# Reading a nanobody interface on a sulfotransferase family protein

The target, a sulfotransferase family protein: MLSRKEGLVLISKSKKFLFIHIQKTAGRSFEAVLKKNLPDLESFMGTHDHALWAKEKLGEQYSDYYKVAFVRNPWDRLVSWYTMIQEKGRKTWYKRIFGMRKYNHLTQYVLSNSNSFEEFLYNCVDTIDDIDGKKSILYNQLDYISEEDGSLIVDFVGKFENLNSDSNTVFQNLGLDNVSLPHINSSKHRNYRTYYTEETKEEVSKRFARDIEFFGYEF

The starting binder, a 120-residue nanobody: QVQLQESGGGLVQAGGSLRLSCAASGSVDIILWAGWYRQAPGKQRELVAAITISDDTKYANSVKGRFTISRDNAANTVYLQMNSLKPEDTAVYYCNVNIRLRSGSVQRYWGQGTQVTVSS

A model of the two together, with the target as the first chain:
Amino acid sequence: MLSRKEGLVLISKSKKFLFIHIQKTAGRSFEAVLKKNLPDLESFMGTHDHALWAKEKLGEQYSDYYKVAFVRNPWDRLVSWYTMIQEKGRKTWYKRIFGMRKYNHLTQYVLSNSNSFEEFLYNCVDTIDDIDGKKSILYNQLDYISEEDGSLIVDFVGKFENLNSDSNTVFQNLGLDNVSLPHINSSKHRNYRTYYTEETKEEVSKRFARDIEFFGYEF
Amino acid sequence: QVQLQESGGGLVQAGGSLRLSCAASGSVDIILWAGWYRQAPGKQRELVAAITISDDTKYANSVKGRFTISRDNAANTVYLQMNSLKPEDTAVYYCNVNIRLRSGSVQRYWGQGTQVTVSS
């Protein structure tokens, strides 16, 4: 199917479809189904992951596309991100120590600056220049799919918490009527709420207030 | 599952007023963001006024002081009050709304447009 470097913006020209992949929101199962059913699906922009970049590149053609993203509960998304990075570091610790393994810059940064979820939240606040663009755990998910005036520039935003039903909405709009997600278990981390104290819960509330209000999230 | 109904356009003399409405019906939880755009013949569509979930408003310079955007969340309706209309306000006006559905997902909708014609 797709054999090239995965981009964070995927395009199908035949279906006039754009997918803005926000990290830790849609899971691999949604992308796998898209790749299977949209054989021309490919990376767009390569190293750019914001809908605004796709809009600028496509110009007037942007309005012809059906544009989709998924979002996730901000508290849950941060835990998912932290635990994925820590699992990478745990499984390869001896290669890391002996310099035999290289991570992308964000992964290396997080592993070097945190040994707990609280340290992840408070120490890993820098914007990191990575090979595929600037990365920060502080970006709101809205930053990927909105203009500066707050308007969405995508057509549909599904929720990870409703992934099956929201994915079916996307598949129906693409004319993929007999397509469903395979059942895939979530990550093996514990309930995300157990990673928080009242203080860290409130810190995330403040940092992601825009996402929380816009998408109607609660802890 | 949401439908938009735009209304309030028409022909008016310069100096007159019109009130545009954009009503959303269906599985609407809340209008998160609404904007009125206009497009005159041969010109690009431009944002005229916008209102956020926090009721912050923004206006194009050409309409400040004359146009007012507002919303009624109970009616799921957005309004554009247009006063002191000028011939250069002649355009097709479109509402654009970002709606949080009762399912929790967010969908963007465009109205079909309503003509506003201001005669001199």

The site centres on target residues D149 to K159, a loop running into a strand, and on the helical residues E213, F214 and F215. The nanobody's CDR3 loop hydrogen bonds along the strand, while CDR1 and CDR2 add contacts with the target's loop and helix. All structures and binding effects described here are computed rather than measured.

Each variant makes one change to the parent sequence, meaning the best design so far. Numbering is sequential along each chain and follows no antibody scheme. Changes are always in the nanobody, and any residue numbered above 120 belongs to the target.

## The helix and the neighbouring strand

In CDR3, R100 hydrogen bonds to the target backbone at E213 and F214 and rests against F215. What happens when R100S shortens it?

Result: Predicted affinity decreases sharply. Serine keeps no stable contact with the target, although the backbone of binder G104 gains a hydrogen bond to K159. Arginine's reach and hydrogen bond donors probably tie CDR3 to the helix.

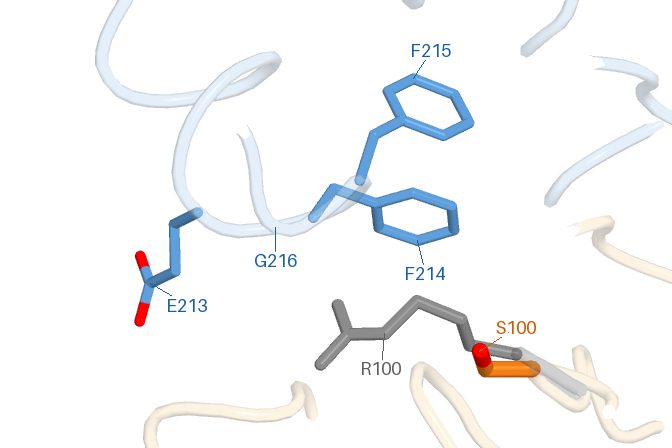
R100S near target E213, F214 and F215, with the old side chain in gray, the new one in orange and target residues in blue. Each close-up shows one of several predicted models, with close polar atoms joined by dashes; the discussion ignores those that don't recur across predictions.

L32 in CDR1 leans on the ring of target F214. How does the more flexible side chain of L32M fare?

Result: The variant comes out far behind in the prediction. Methionine still touches F214, so the contacts do not explain the loss, though its extra length may be awkward here.

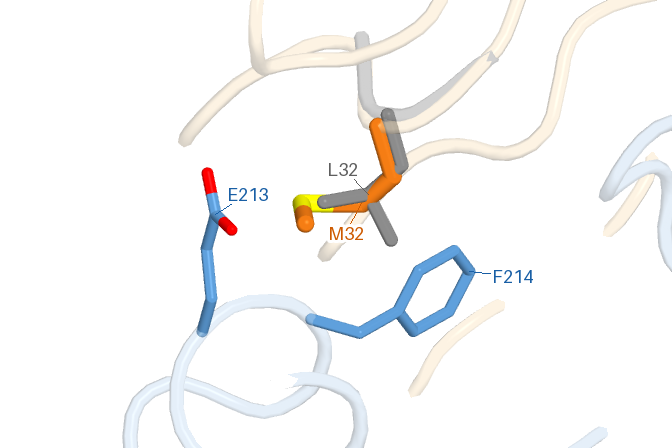
L32M beside target E213 and F214.

Does L32Y, which offers F214 an aromatic neighbour in place of leucine, suit this spot?

Result: The modelled interface deteriorates badly. The tyrosine variant cannot be placed reliably, leaving its contacts unknown. The ring may need more room than is available.

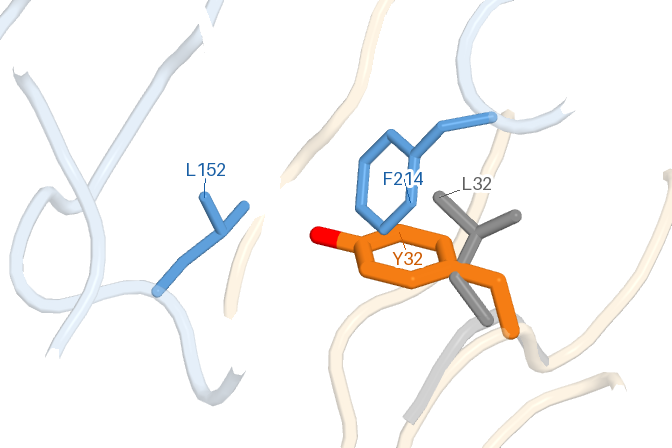
L32Y with target L152 and F214.

S105 in CDR3 lies against F156 on the target strand. What does the larger, hydrophobic side chain of S105L do?

Result: It is predicted to diminish binding greatly. No dependable bound arrangement emerges, so a poor fit for the greasy side chain is only a tentative explanation.

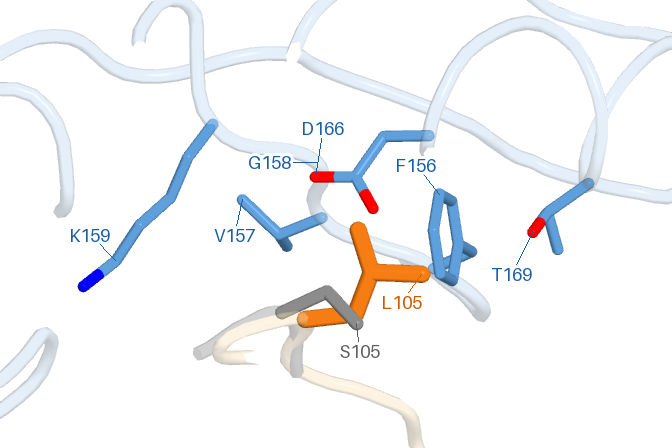
S105L, overlaid on the parent's pose, near target F156, G158 and D166.

Binder V106 pairs its backbone with that of V157 and nestles among V157, F214 and F215. How does the interface respond to V106R?

Result: Predicted affinity falls steeply. The variant's placement is uncertain, but a long, charged side chain is plausibly a poor match for this hydrophobic cluster.

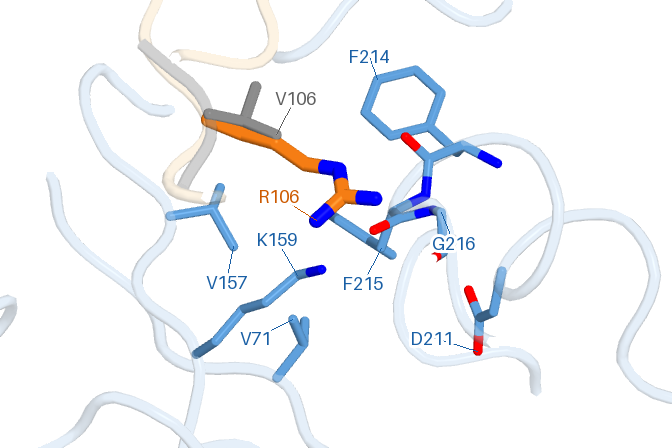
V106R, overlaid on the parent's pose, among target V157, F214 and F215.

Back in CDR1, what if L32H replaces the leucine against F214 with a polar ring?

Result: This variant finishes far behind the parent sequence in the prediction. Histidine still meets F214, but binder W33 loses its hydrogen bond to the D149 backbone and its contact with G150. The rigid ring may nudge CDR1 out of position.

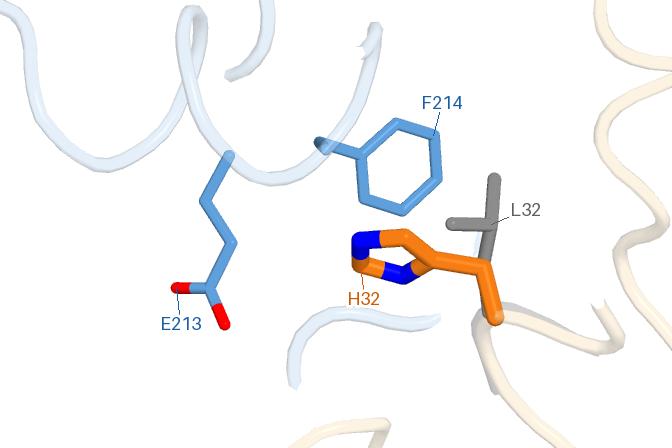
L32H next to target E213 and F214.

## CDR3 along the target loop and strand

N98 in CDR3 touches L152 in the target loop. What comes of N98F, which trades its amide for an aromatic ring?

Result: The change is predicted to boost binding, and it joins the parent sequence. F98 contacts both L152 and V154, and a nonpolar ring likely suits this hydrophobic surface better than an amide.

Other contacts shift too. Binder Q44 gains a hydrogen bond to target E60, and binder K58 forms a salt bridge with D149. Meanwhile, binder W33 lets go of D149 and G150, and I53 in CDR2 leaves E213.

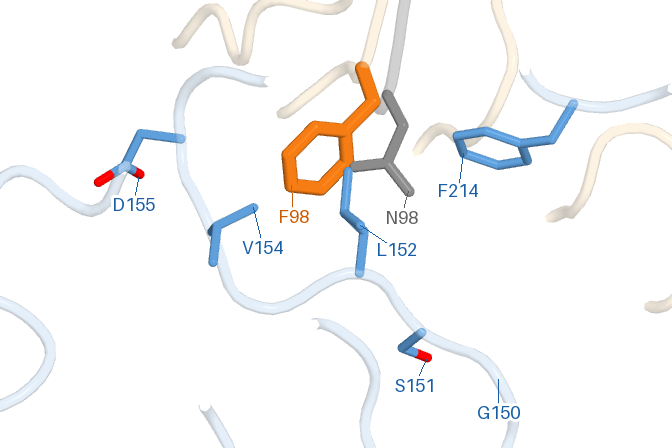
N98F beside target S151, L152 and V154.

With F98 in place, binder S105 still lies against F156. How does the broad indole of S105W perform there?

Result: Predicted affinity drops by a wide margin. Tryptophan touches F156 and D166, but the backbone hydrogen bond from binder S103 to N162 disappears, as do the contacts of binder V106 with V157 and binder Q107 with F156. Its bulk seems to disturb how the surrounding loop sits on the strand.

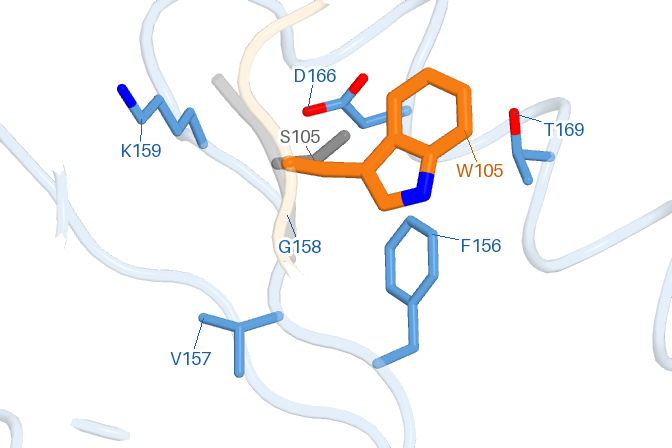
S105W near target F156, V157 and D166.

Q107 in CDR3 also rests on F156. Does it matter if Q107M makes this side chain nonpolar?

Result: Predicted affinity is about the same, and the parent sequence keeps Q107. Methionine preserves the F156 contact, while binder F98 loses touch with V154. The amide appears to contribute little that a similarly sized chain cannot.

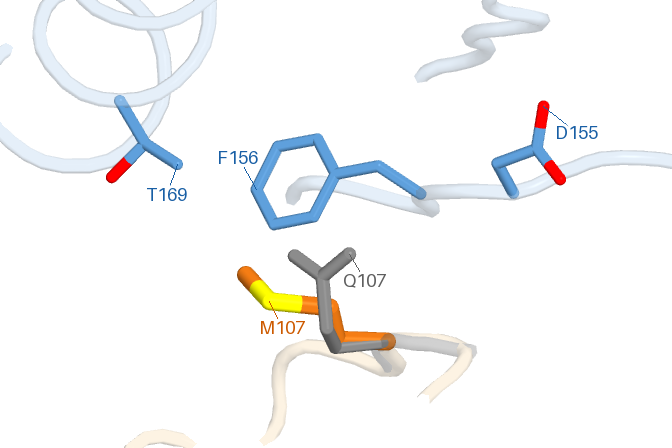
Q107M with target D155, F156 and T169.

Binder F98 sits against L152 and V154. What is the effect of enlarging its ring with F98W?

Result: The modelled interface deteriorates markedly, so F98 stays. Tryptophan retains L152 but misses V154. Since the previous variant loses that same contact at little cost, the size or shape of the indole is the likelier problem.

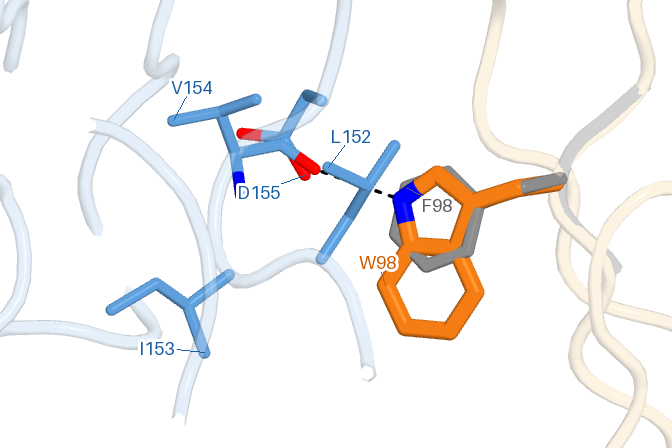
F98W alongside target L152, I153, V154 and D155.

S105T adds a methyl group to the serine beside F156 and keeps a hydroxyl. Where does that leave the design?

Result: It comes out roughly level in the prediction, and S105 is retained. Threonine touches F156 and D166 and hydrogen bonds to the latter. A small polar residue seems to fit, though the new bond may merely replace one with water.

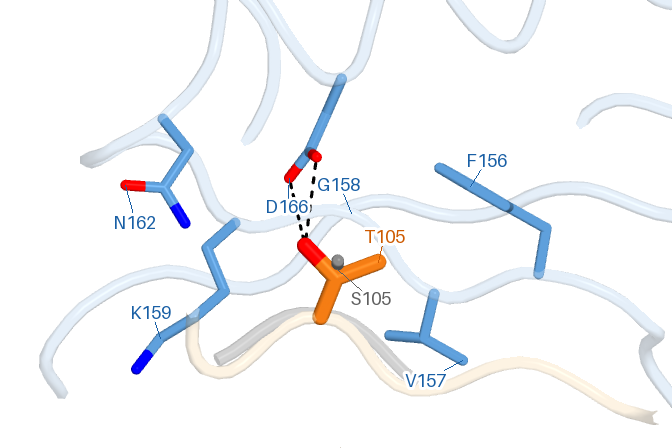
S105T near target F156 and D166.

G104 in CDR3 only grazes K159 and F215. What happens when G104E puts a negative charge near that lysine?

Result: Predicted affinity decreases. Glutamate does form a salt bridge with K159, and binder Q107 and R108 gain hydrogen bonds to the target backbone, while binder F98 loses V154. The gains may not repay the cost of stripping water from the charge or restricting a flexible backbone.

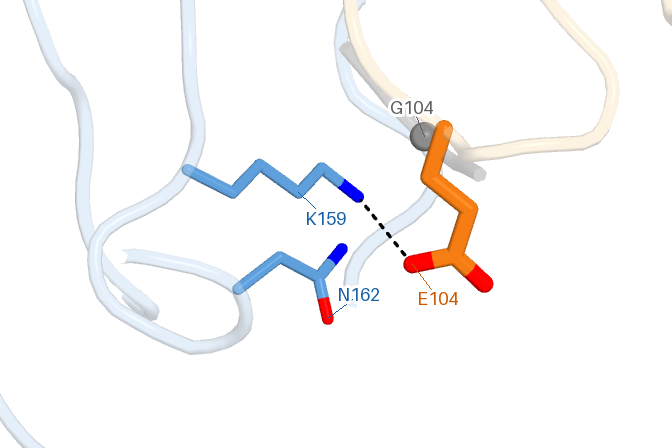
G104E with target K159 and N162.

How does a shorter acid, G104D, compare with the glycine that skims K159 and F215?

Result: It too is predicted to diminish binding. Aspartate makes a salt bridge and a backbone hydrogen bond with K159, and binder Q107 gains a bond to the D155 backbone. Contacts alone do not account for the outcome. With both acids behind, the loop may prefer a conformation that glycine adopts more easily.

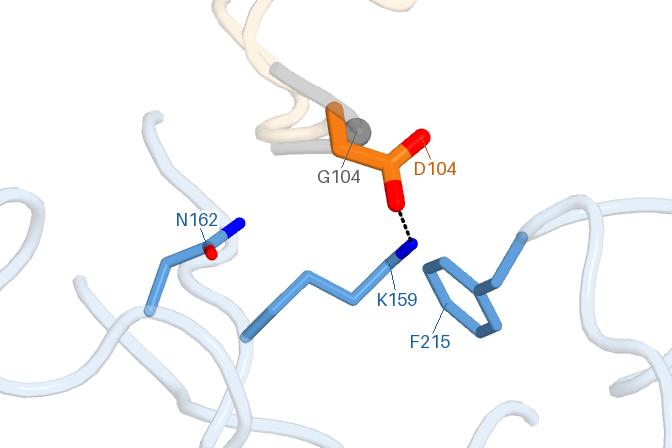
G104D near target K159, N162 and F215.

## Around target F214

The parent sequence still has L32 against F214. What does trimming it to a methyl group with L32A do?

Result: The modelled interface improves, and A32 is carried forward alongside F98. Alanine still reaches F214. Binder W33 recovers its D149 backbone hydrogen bond and its G150 contact, and binder I53 returns to E213. Lost are the links from binder Q44, K58 and F98 to target E60, D149 and V154, respectively.

A small residue probably lets CDR1 and CDR2 settle against the target. That would also fit the results for methionine, tyrosine and histidine, although those variants lack F98.

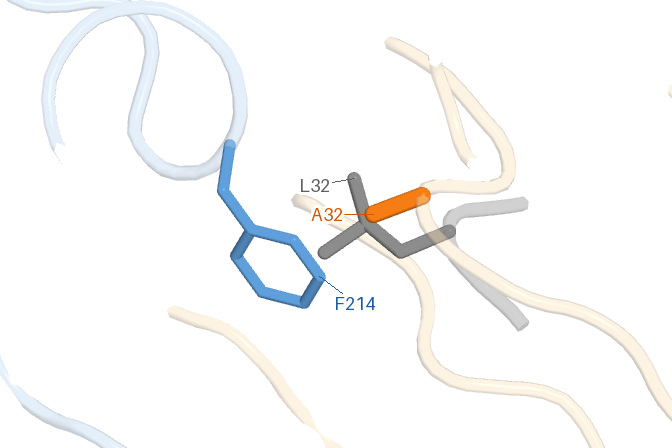
L32A beside target F214.

Binder V106 now contacts F214 and F215 and keeps its backbone bond to V157. How does V106F fare among these aromatic rings?

Result: It comes out far behind in the prediction. Phenylalanine keeps those interactions and adds packing against V157, while binder F98 and K58 also gain contacts. However, binder W33 loses D149, G150 and S151. Extra bulk here may tilt the nanobody and lift CDR1 off the target loop.

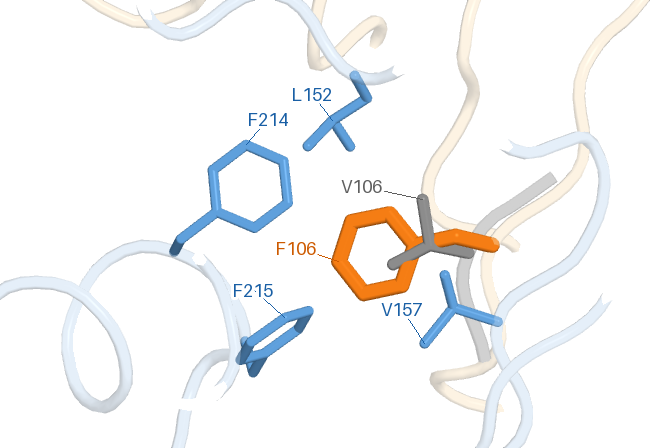
V106F among target L152, V157, F214 and F215.

What about V106M, which replaces the valine against F214 and F215 with a flexible, unbranched chain?

Result: Predicted affinity decreases, though less than with phenylalanine. Methionine preserves valine's contacts and binder F98 gains V154 and D155, but W33 again parts from the target loop. The position seems to call for compactness as well as hydrophobicity.

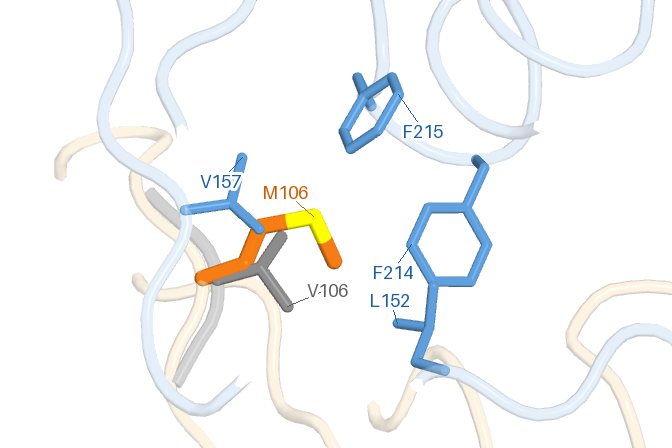
V106M with target V157, F214 and F215.

## Around target D155 and F156

S105N exchanges the hydroxyl next to F156 for an amide. Does that shift the balance?

Result: Predicted binding is essentially unchanged, so serine stays. Asparagine contacts F156 and hydrogen bonds to D166, while binder Q107 loses its bond to the D155 backbone. As with threonine, a modest polar side chain appears to be tolerated without adding much.

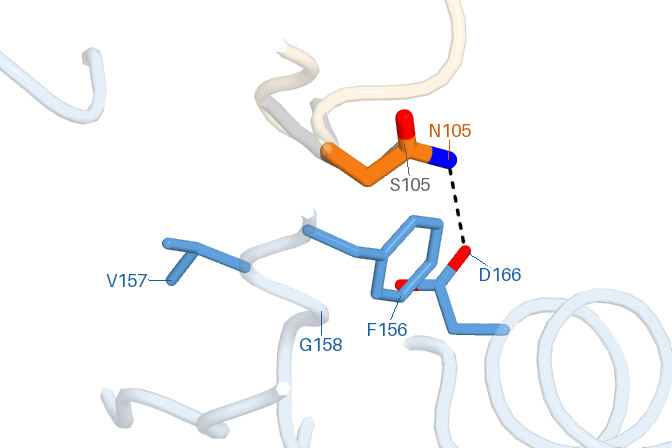
S105N near target F156 and D166.

R108 in CDR3 hydrogen bonds to the backbone of L152 and V154. It also lies against D155, forming a salt bridge and a backbone-to-backbone bond with it. What follows from R108F?

Result: The change is predicted to diminish binding severely. Phenylalanine still touches D155 but makes none of the polar interactions. Binder Q107 also loses F156, while binder R100 picks up G216. The likely cause is the loss of arginine's charge and hydrogen bond donors, which a phenyl ring cannot replace.

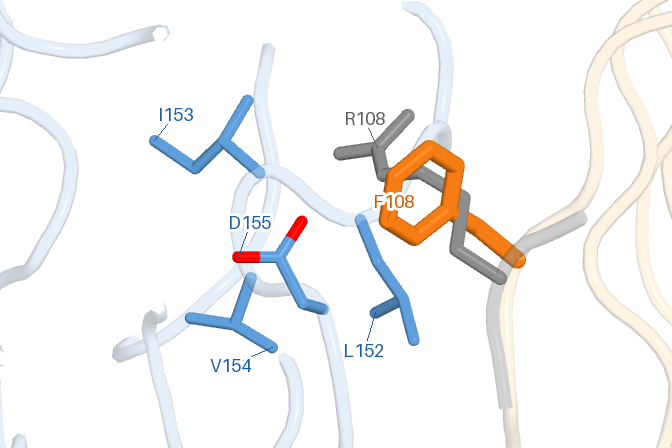
R108F beside target L152, V154 and D155.

## The interface as a whole

The best design carries L32A and N98F. It comes out far ahead of the starting nanobody in the prediction, and its interface is modelled with confidence.

Its sequence: QVQLQESGGGLVQAGGSLRLSCAASGSVDIIAWAGWYRQAPGKQRELVAAITISDDTKYANSVKGRFTISRDNAANTVYLQMNSLKPEDTAVYYCNVFIRLRSGSVQRYWGQGTQVTVSS

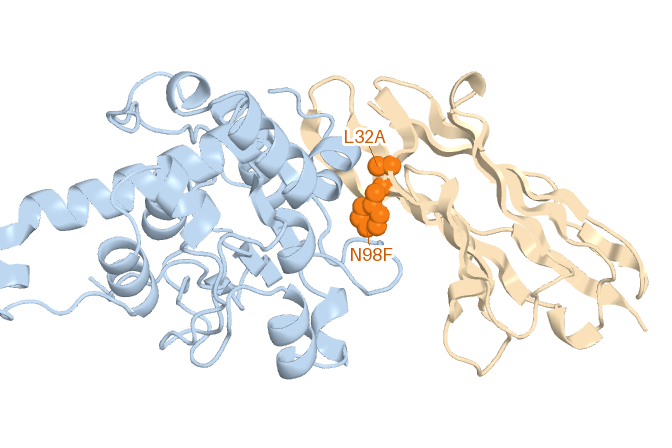
The whole final complex, with the target in pale blue, the binder in pale orange and the side chains from L32A and N98F as orange spheres.

The predictions favor a binder that lays CDR3 along the target strand, with backbone hydrogen bonds from S103, V106 and R108 to target N162, V157 and D155. Arginines appear to anchor this arrangement: R100 at the backbone of E213 and F214, and R108 at L152, V154 and D155.

At the hydrophobic contacts, the predictions are sensitive to size. They prefer alanine at binder position 32 against F214, phenylalanine at 98 against S151 and L152, and compact valine at 106 against F214 and F215. Binder W33 and I53 complete the modelled interface on the loop and helix, though neither is varied directly. Position 105 accepts small polar residues, 107 takes glutamine or methionine, and 104 does better as glycine than as either acid.

For predicted affinity, the things to avoid are longer or ring-bearing side chains at 32 and 106, tryptophan at 98, bulky hydrophobic residues at 105 and removal of either anchoring arginine. On this target, the predictions favor a side chain that fits the available space over one that simply adds contacts.